Engineer: The target is a thiamine-binding protein domain-containing protein from Chloroflexota.

Target sequence: MPPITVSFEVLPGGLPDKAATYAAVDAAIAVVAASGLPYRVGPMETTIEGEYDAIMAVIKQAQEAVLHAGATRVFTLIKVDYDPCGSTIAEKLAKYAE

Starting antibody Fv, numbered sequentially along each chain: VH: QVQLQESGPGLVKPSETLSLTCTVSGFDSDNPNYHWVRQAPGKGLEWLGVIIFRGITFYNTPFTSRLTISVDTSKNQFSLKLSSVTAADTAVYYCARHESPALLHWGQGTLVTVSS VL: EIVLTQSPDFQSVTPKEKVTITCRASQSIDVLLHWYQQKPDQSPKLLIKHANQLESGIPSRFSGSGSGTDFTLTINSLEAEDAATYYCQQLYGTLLTFGQGTKLEIK

This is the structural model for those sequences.
Amino acid sequence: MPPITVSFEVLPGGLPDKAATYAAVDAAIAVVAASGLPYRVGPMETTIEGEYDAIMAVIKQAQEAVLHAGATRVFTLIKVDYDPCGSTIAEKLAKYAE
Amino acid sequence: QVQLQESGPGLVKPSETLSLTCTVSGFDSDNPNYHWVRQAPGKGLEWLGVIIFRGITFYNTPFTSRLTISVDTSKNQFSLKLSSVTAADTAVYYCARHESPALLHWGQGTLVTVSS
Amino acid sequence: EIVLTQSPDFQSVTPKEKVTITCRASQSIDVLLHWYQQKPDQSPKLLIKHANQLESGIPSRFSGSGSGTDFTLTINSLEAEDAATYYCQQLYGTLLTFGQGTKLEIK
């Protein structure tokens, strides 16, 4: 099956301030970056390209990183473009190219 | 195409710092994801660490106090420094680039011997 | 730390035989397991990614299977050029590990 795209956003809870919250989000993004899957960090979400199971495993690990960073819970929003013909970040951005 | 080449001294004295550089040619600038891996003579592969975007690093646990990986984007290079070396650090050192989902591109390796 | 344990450590095999190598992870790594071949005095070469996906240019006699904790590399009809050391590798999270290796020799 060709790669698909998934976007997600983590909302850490139980951290004392905005700086700690952003640090927990950065920890999640570092997990995505280390995975080697193509990805793009947007202002509201991170988009990942790959196989469904590989992406979902990376998102699971990203949530774990948020908890390890000190959050007491994490609320995660996930959007999946599940297209058997494939879906890419470049394709979605093509009409908005600079 | 990505090509990687290790360079640096082949002989290092005990207690000194091992320093290596990897030059990356054919660079596709989208996602830095550069690794160091070593292999002692007759032994298996041992991952040392990775450097990713914005200079973020992850190191294998035994090396966290001795290992520094850094990048010079202006030269398309990344480097390894391993402090306080002993004979146990004698190995072939490889640089590699992760290309989703695995370590696809490898340098040819350089032997570093730690000896008086 | 996720430990990968390969079996066997060493195997002497006859050409045209089927060879099976196993890799067991100390915790579930889903399908995030990759296989490498290393011939003497050469860099490792990626064979299989995501447990069962053959890398481009790798002969079809190589195949992989498994998920979770138990993984298998299979070489159907072994050839003399397949004499090498084989490693499994995982990257679940940010800390990468290799198995200890399996050396294959041809009789």

Analyst: All structures and binding effects here are computed predictions, not experimental measurements.

Engineer: Take H: and L: for the heavy and light chains, and no prefix for the target. H:P101, in CDR-H3, has no consistent target contact. If the starting design acquires H:P101F, which way would binding move?

Analyst: Sharply upward, the predictions say, so this candidate becomes the parent for further swaps. H:F101 lies against S35, L37 and V58 and makes a backbone-to-backbone hydrogen bond with S35. H:N31 now meets Y39 and H:H98 engages A34 and S35, while H:S100 loses its packing against G36 and L37. Phenylalanine probably helps both by covering nonpolar surface and by supplying the backbone NH that proline lacks.

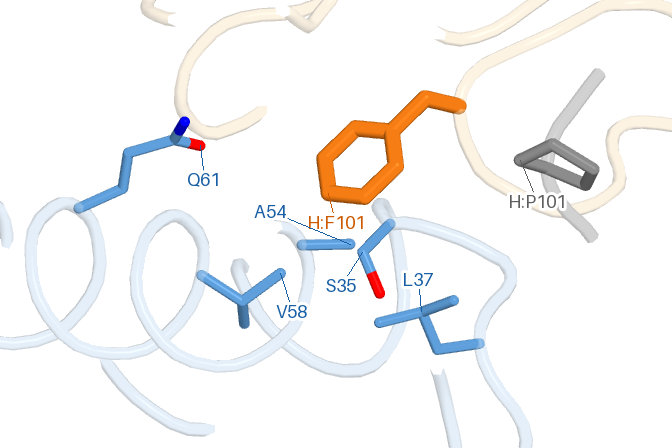
H:P101F near S35, L37 and V58, with the old side chain gray, the new one orange and target residues blue. Here and below, any dashes link polar atoms that lie close in one sampled model; the text goes by what most predictions agree on, which may be fewer bonds.

Engineer: L:V31, in CDR-L1, makes no lasting contact with the target. What is the expected outcome of L:V31F?

Analyst: Binding is predicted to improve, and this becomes the parent. The ring rests against D53, A54 and A57 on a target helix. Small alanines probably leave a shallow surface that phenylalanine can reach and valine cannot.

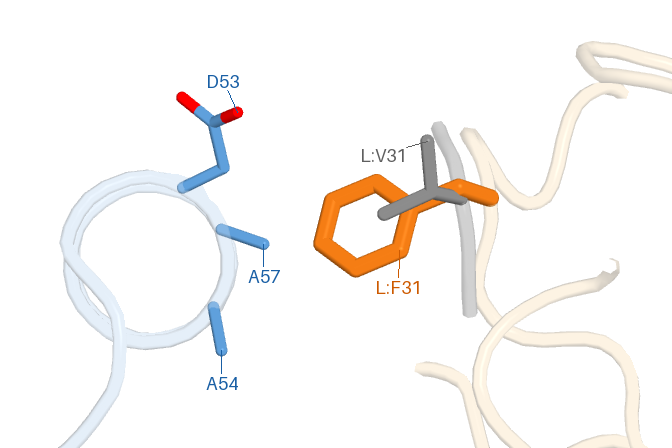
L:V31F beside target D53, A54 and A57.

Engineer: H:H98 hydrogen-bonds to the A34 backbone and touches S35, while L:T94, in CDR-L3, sits against target V31 and A34. Does the candidate with H:H98L and L:T94V lose affinity?

Analyst: No, its predicted affinity rises greatly, and both swaps join the parent. H:L98 only grazes A34, S35 and G36, and L:V94 keeps threonine's partners. H:N31 gains a hydrogen bond to the Y39 backbone, while H:F101 loses L37 and L:F31 loses A54. Burying less polar side chains may cost less in lost hydration, but neither swap can be credited alone.

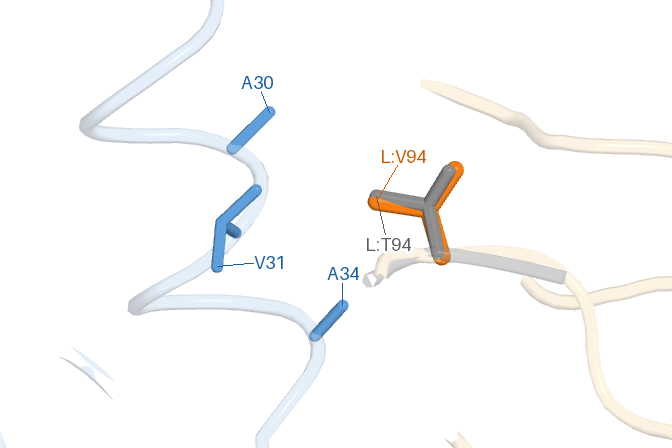
L:T94V beside target A30, V31 and A34.

Engineer: L:F31 now rests on D53 and A57. Before I put L:F31L on the order sheet, does it hurt binding?

Analyst: Yes, predicted binding suffers, so the parent stays. Leucine finds no stable contact. H:F101 regains L37, and the H:N31 hydrogen bond moves from the backbone of Y39 to its side chain. As with valine, being nonpolar seems insufficient without the ring's reach and flat face.

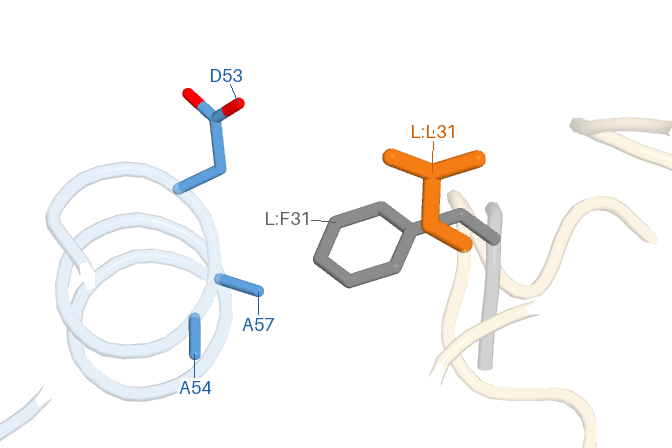
L:F31L beside target D53, A54 and A57.

Engineer: L:G93, in CDR-L3, hydrogen-bonds to Q61 through its backbone. What is the net effect of L:G93N?

Analyst: A net loss in predicted binding, so glycine stays. The Q61 bond survives, while elsewhere H:F101 trades A54 for L37 and L:F31 picks up A54. Those shifts give no clear explanation. The loop may need a backbone shape that glycine adopts more easily, or have little room for a side chain.

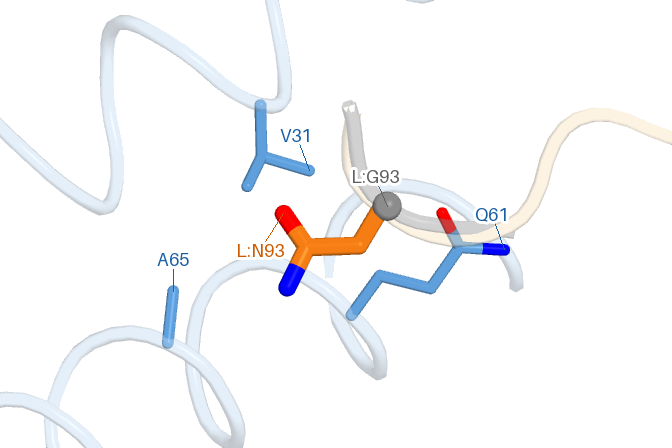
L:G93N near target V31, Q61 and A65.

Engineer: H:N31, in CDR-H1, lies against Y39 and bonds to its backbone, and L:D30, in CDR-L1, forms a salt bridge with K60. If the parent acquires H:N31V and L:D30P, where would binding go?

Analyst: Downward, by prediction, and neither is kept. Valine still touches Y39 but loses the hydrogen bond, and proline makes no lasting contact. L:Y92 also lets go of E64, and L:F31 of A57, though gains include a bond from L:H50 to E51. The lost polar pairings are a plausible cause, but the two swaps' shares cannot be separated.

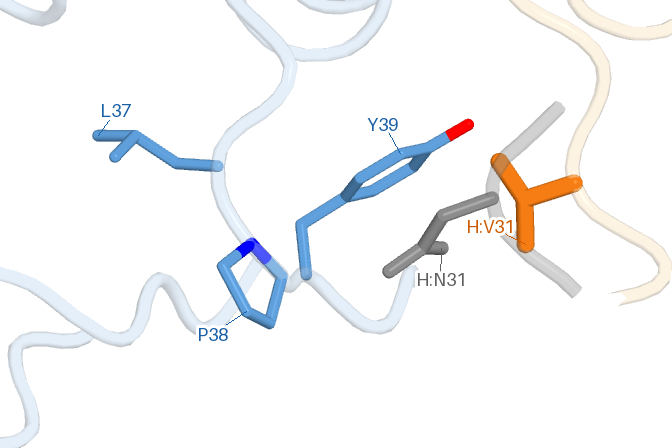
H:N31V beside target L37, P38 and Y39.

Engineer: Back to L:F31, whose ring covers D53 and A57. Give me the expected outcome of L:F31R.

Analyst: Binding is expected to be impaired, so the parent stands. Despite the acidic D53 nearby, arginine settles on no target residue, and the surrounding contacts shift as they do with leucine. A flexible, charged chain apparently cannot replace the ring's packing.

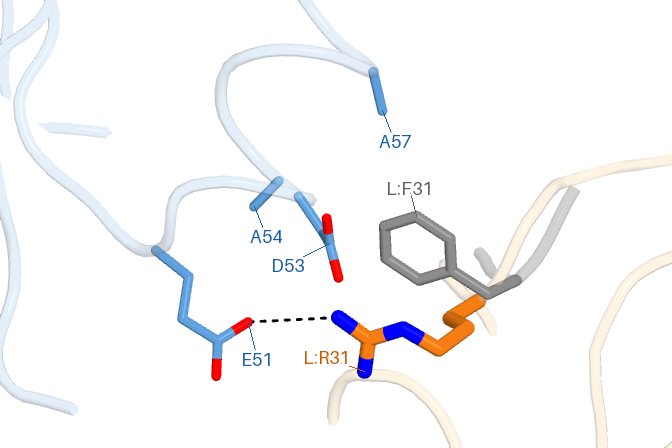
L:F31R near target E51, D53, A54 and A57.

Engineer: H:E99, in CDR-H3, only brushes S35 and G36. Does the H:E99L candidate lose affinity?

Analyst: No, predicted affinity is about the same, and the parent is unchanged. Leucine brushes the same residues just as lightly. This side chain probably engages too little of the target for its charge to matter much.

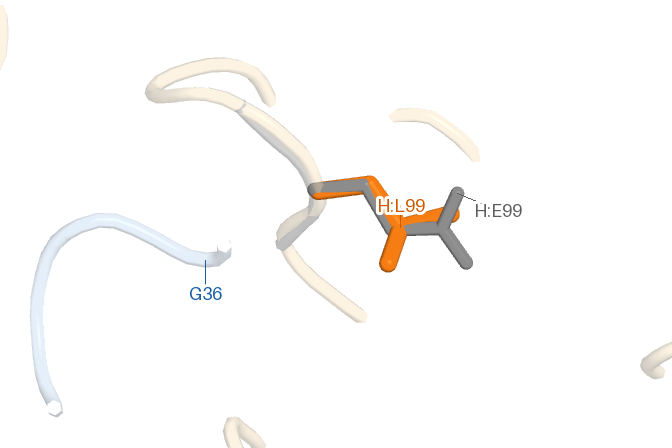
H:E99L near target G36.

Engineer: H:L98, in the same loop, skims A34, S35 and G36. Before I order H:L98Y, does it hurt binding?

Analyst: Yes, modelled binding weakens, so leucine stays. Tyrosine presses more closely against A34 and S35, and H:F101 regains L37, but H:N31 loses its bond to the Y39 backbone. The larger, more polar group may nudge the antibody out of position, so closer contact need not mean a better fit.

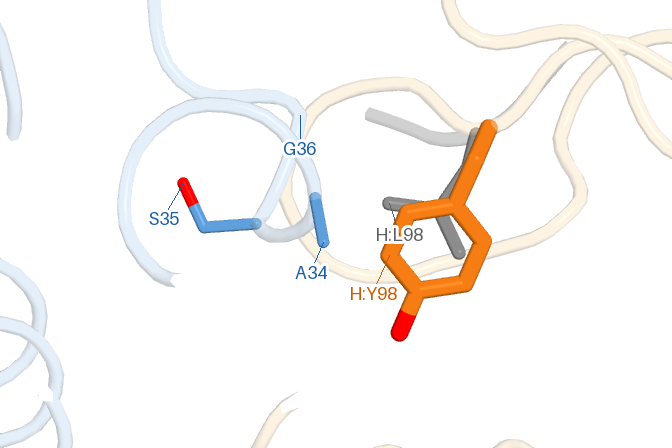
H:L98Y beside target A34, S35 and G36.

Engineer: L:N52, in CDR-L2, has no regular partner on the target. What is the net effect of L:N52S?

Analyst: Essentially none is predicted, and the parent stays. Serine also remains clear of the target, as seems reasonable for an exchange of small polar residues outside the contact surface.

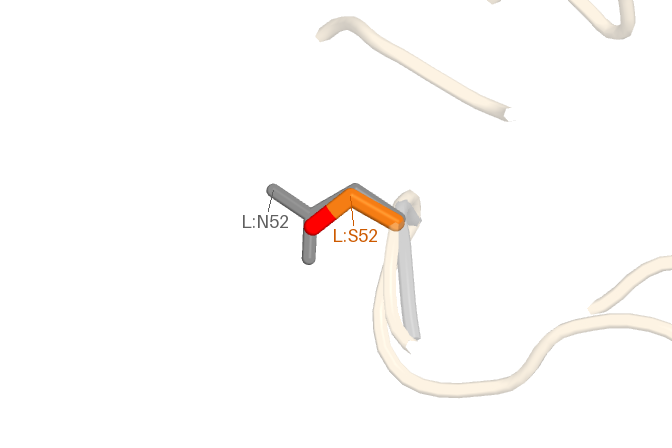
L:N52S, with no target residue close enough to be drawn.

Engineer: L:V94 sits against target V31 and A34. Suppose the parent acquires L:V94M: which way would binding move?

Analyst: Probably nowhere; the prediction stays flat, and valine is retained. Methionine keeps both contacts and extends to A30. H:S100 gains a backbone bond with S35, while H:F101 loses A54. This nonpolar patch seems to accept either side chain without rewarding extra length.

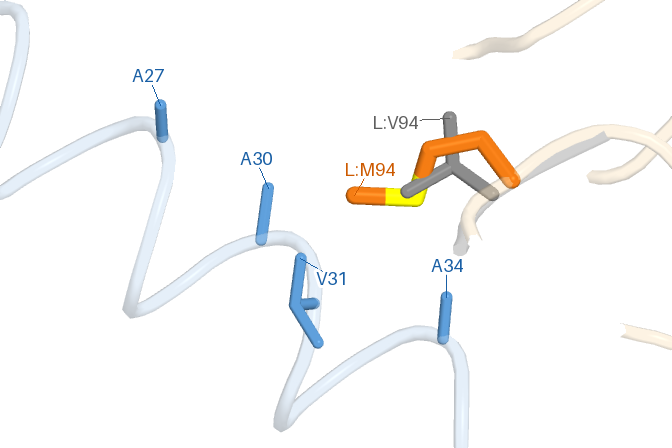
L:V94M near target A27, A30, V31 and A34.

Engineer: H:F53, in CDR-H2, leans on I29 and A33. How is H:F53I expected to compare with the parent?

Analyst: Predicted binding is comparable, so the swap is not carried forward. Isoleucine leaves I29 and A33 and meets Y39 instead. One hydrophobic contact may be making up for another.

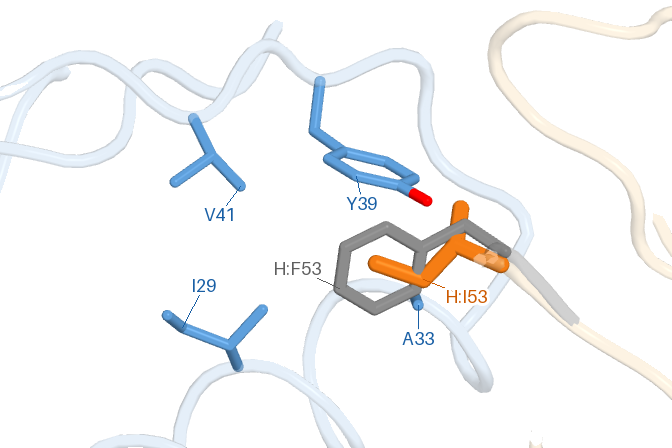
H:F53I among target I29, A33, Y39 and V41.

Engineer: L:F31 contacts D53 and A57, and the L:G93 backbone bonds to Q61. Does a candidate combining L:F31R and L:G93F lose affinity?

Analyst: Yes, a large loss is predicted, and the parent stays. Here arginine does form a salt bridge with D53. L:F93 keeps the backbone bond and lies against Q61, E64 and H68, while L:Y92 loses its packing against E64. Since L:F31R alone does less harm, replacing glycine probably adds to the damage, perhaps by crowding or straining the loop.

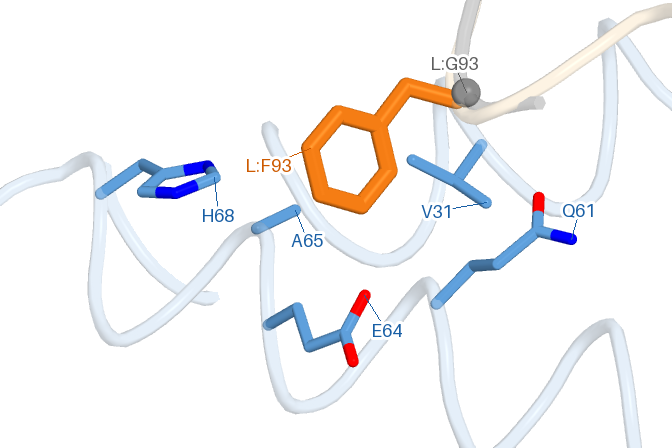
L:G93F near target Q61, E64, A65 and H68.

Engineer: H:L98 has only its light contact with A34, S35 and G36. Before H:L98R goes on the order sheet, does it hurt binding?

Analyst: Yes, predicted binding suffers badly, and leucine is kept. Arginine hydrogen-bonds to the A34 backbone and touches S35, much as the starting histidine can, while the H:N31 bond leaves the backbone of Y39 for its side chain. The new bond probably cannot repay the cost of confining a long, charged group here.

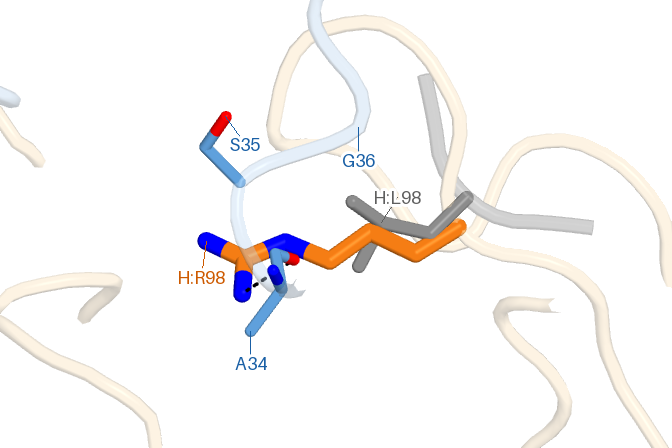
H:L98R beside target A34, S35 and G36.

Engineer: H:S100, in CDR-H3, shares a backbone hydrogen bond with G36, and L:Q53, in CDR-L2, hydrogen-bonds to E51. What is the net effect of H:S100L with L:Q53K?

Analyst: No real change in computed binding, so neither is adopted. Leucine preserves the backbone bond and touches L37, as H:F101 now does, and lysine forms a salt bridge with E51. An exposed salt bridge may offer little over a hydrogen bond, though the swaps could also offset each other.

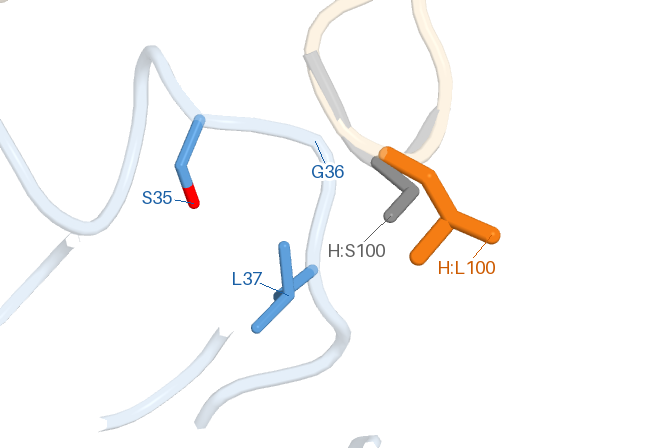
H:S100L beside target S35, G36 and L37.

Engineer: L:G93 holds Q61 through its backbone alone. If the parent acquires L:G93A, which direction would binding take?

Analyst: Downward, the predictions suggest, so glycine stays. The Q61 bond persists, but H:N31 loses its bond to the Y39 backbone, H:F101 shifts from A54 to L37, and L:F31 from A57 to A54. That even a methyl group is disfavored suggests this position needs glycine's small size or backbone freedom.

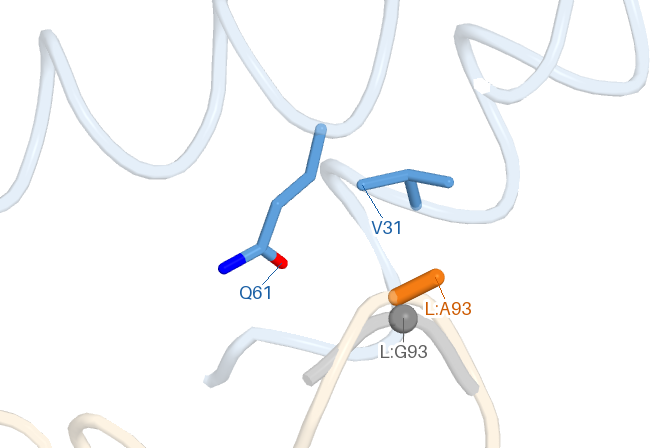
L:G93A near target V31 and Q61.

Engineer: Which candidate ranks best overall?

Analyst: The one carrying H:P101F, L:V31F, H:H98L and L:T94V. It is predicted to bind far better than the start, and its interface is modelled with confidence.

Its sequence: VH: QVQLQESGPGLVKPSETLSLTCTVSGFDSDNPNYHWVRQAPGKGLEWLGVIIFRGITFYNTPFTSRLTISVDTSKNQFSLKLSSVTAADTAVYYCARLESFALLHWGQGTLVTVSS VL: EIVLTQSPDFQSVTPKEKVTITCRASQSIDFLLHWYQQKPDQSPKLLIKHANQLESGIPSRFSGSGSGTDFTLTINSLEAEDAATYYCQQLYGVLLTFGQGTKLEIK

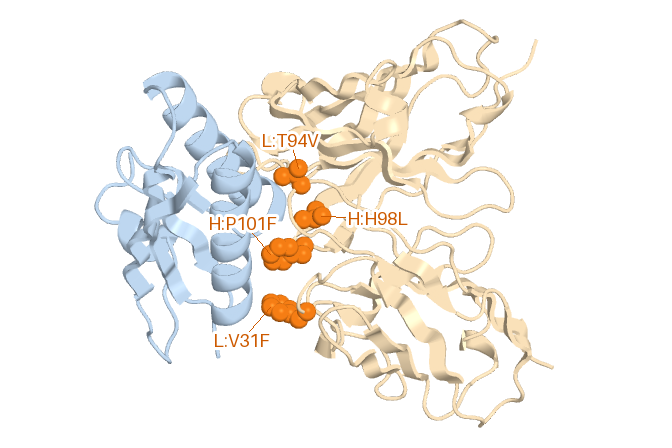
The whole final complex, with the target pale blue, the binder pale orange and side chains that differ from the start as orange spheres.

Engineer: What does this target want from a binder?

Analyst: The predictions favor nonpolar cover for its alanine-rich helices. The clearest cases are phenylalanine at H:101, against S35, A54 and V58 with a backbone bond to S35, and phenylalanine at L:31, against D53 and A57. They also favor leucine at H:98 alongside valine or methionine at L:94. H:I52, H:F53 and H:F58 cover I29, A30 and A33, though isoleucine serves about as well at H:53.

Around that packing, the favored design keeps polar links from H:N31 to Y39, H:N33 to A33 and A34, H:S100 to G36, L:D30 to K60, L:Q53 to E51, L:Y92 to E64 and L:G93 to Q61, most of them untested in isolation.

The predictions disfavor giving up the ring at L:31, placing tyrosine or arginine at H:98, adding a side chain at L:93, and removing the H:N31 and L:D30 polar links together. A new hydrogen bond or salt bridge is not expected to rescue a side chain that suits its site poorly.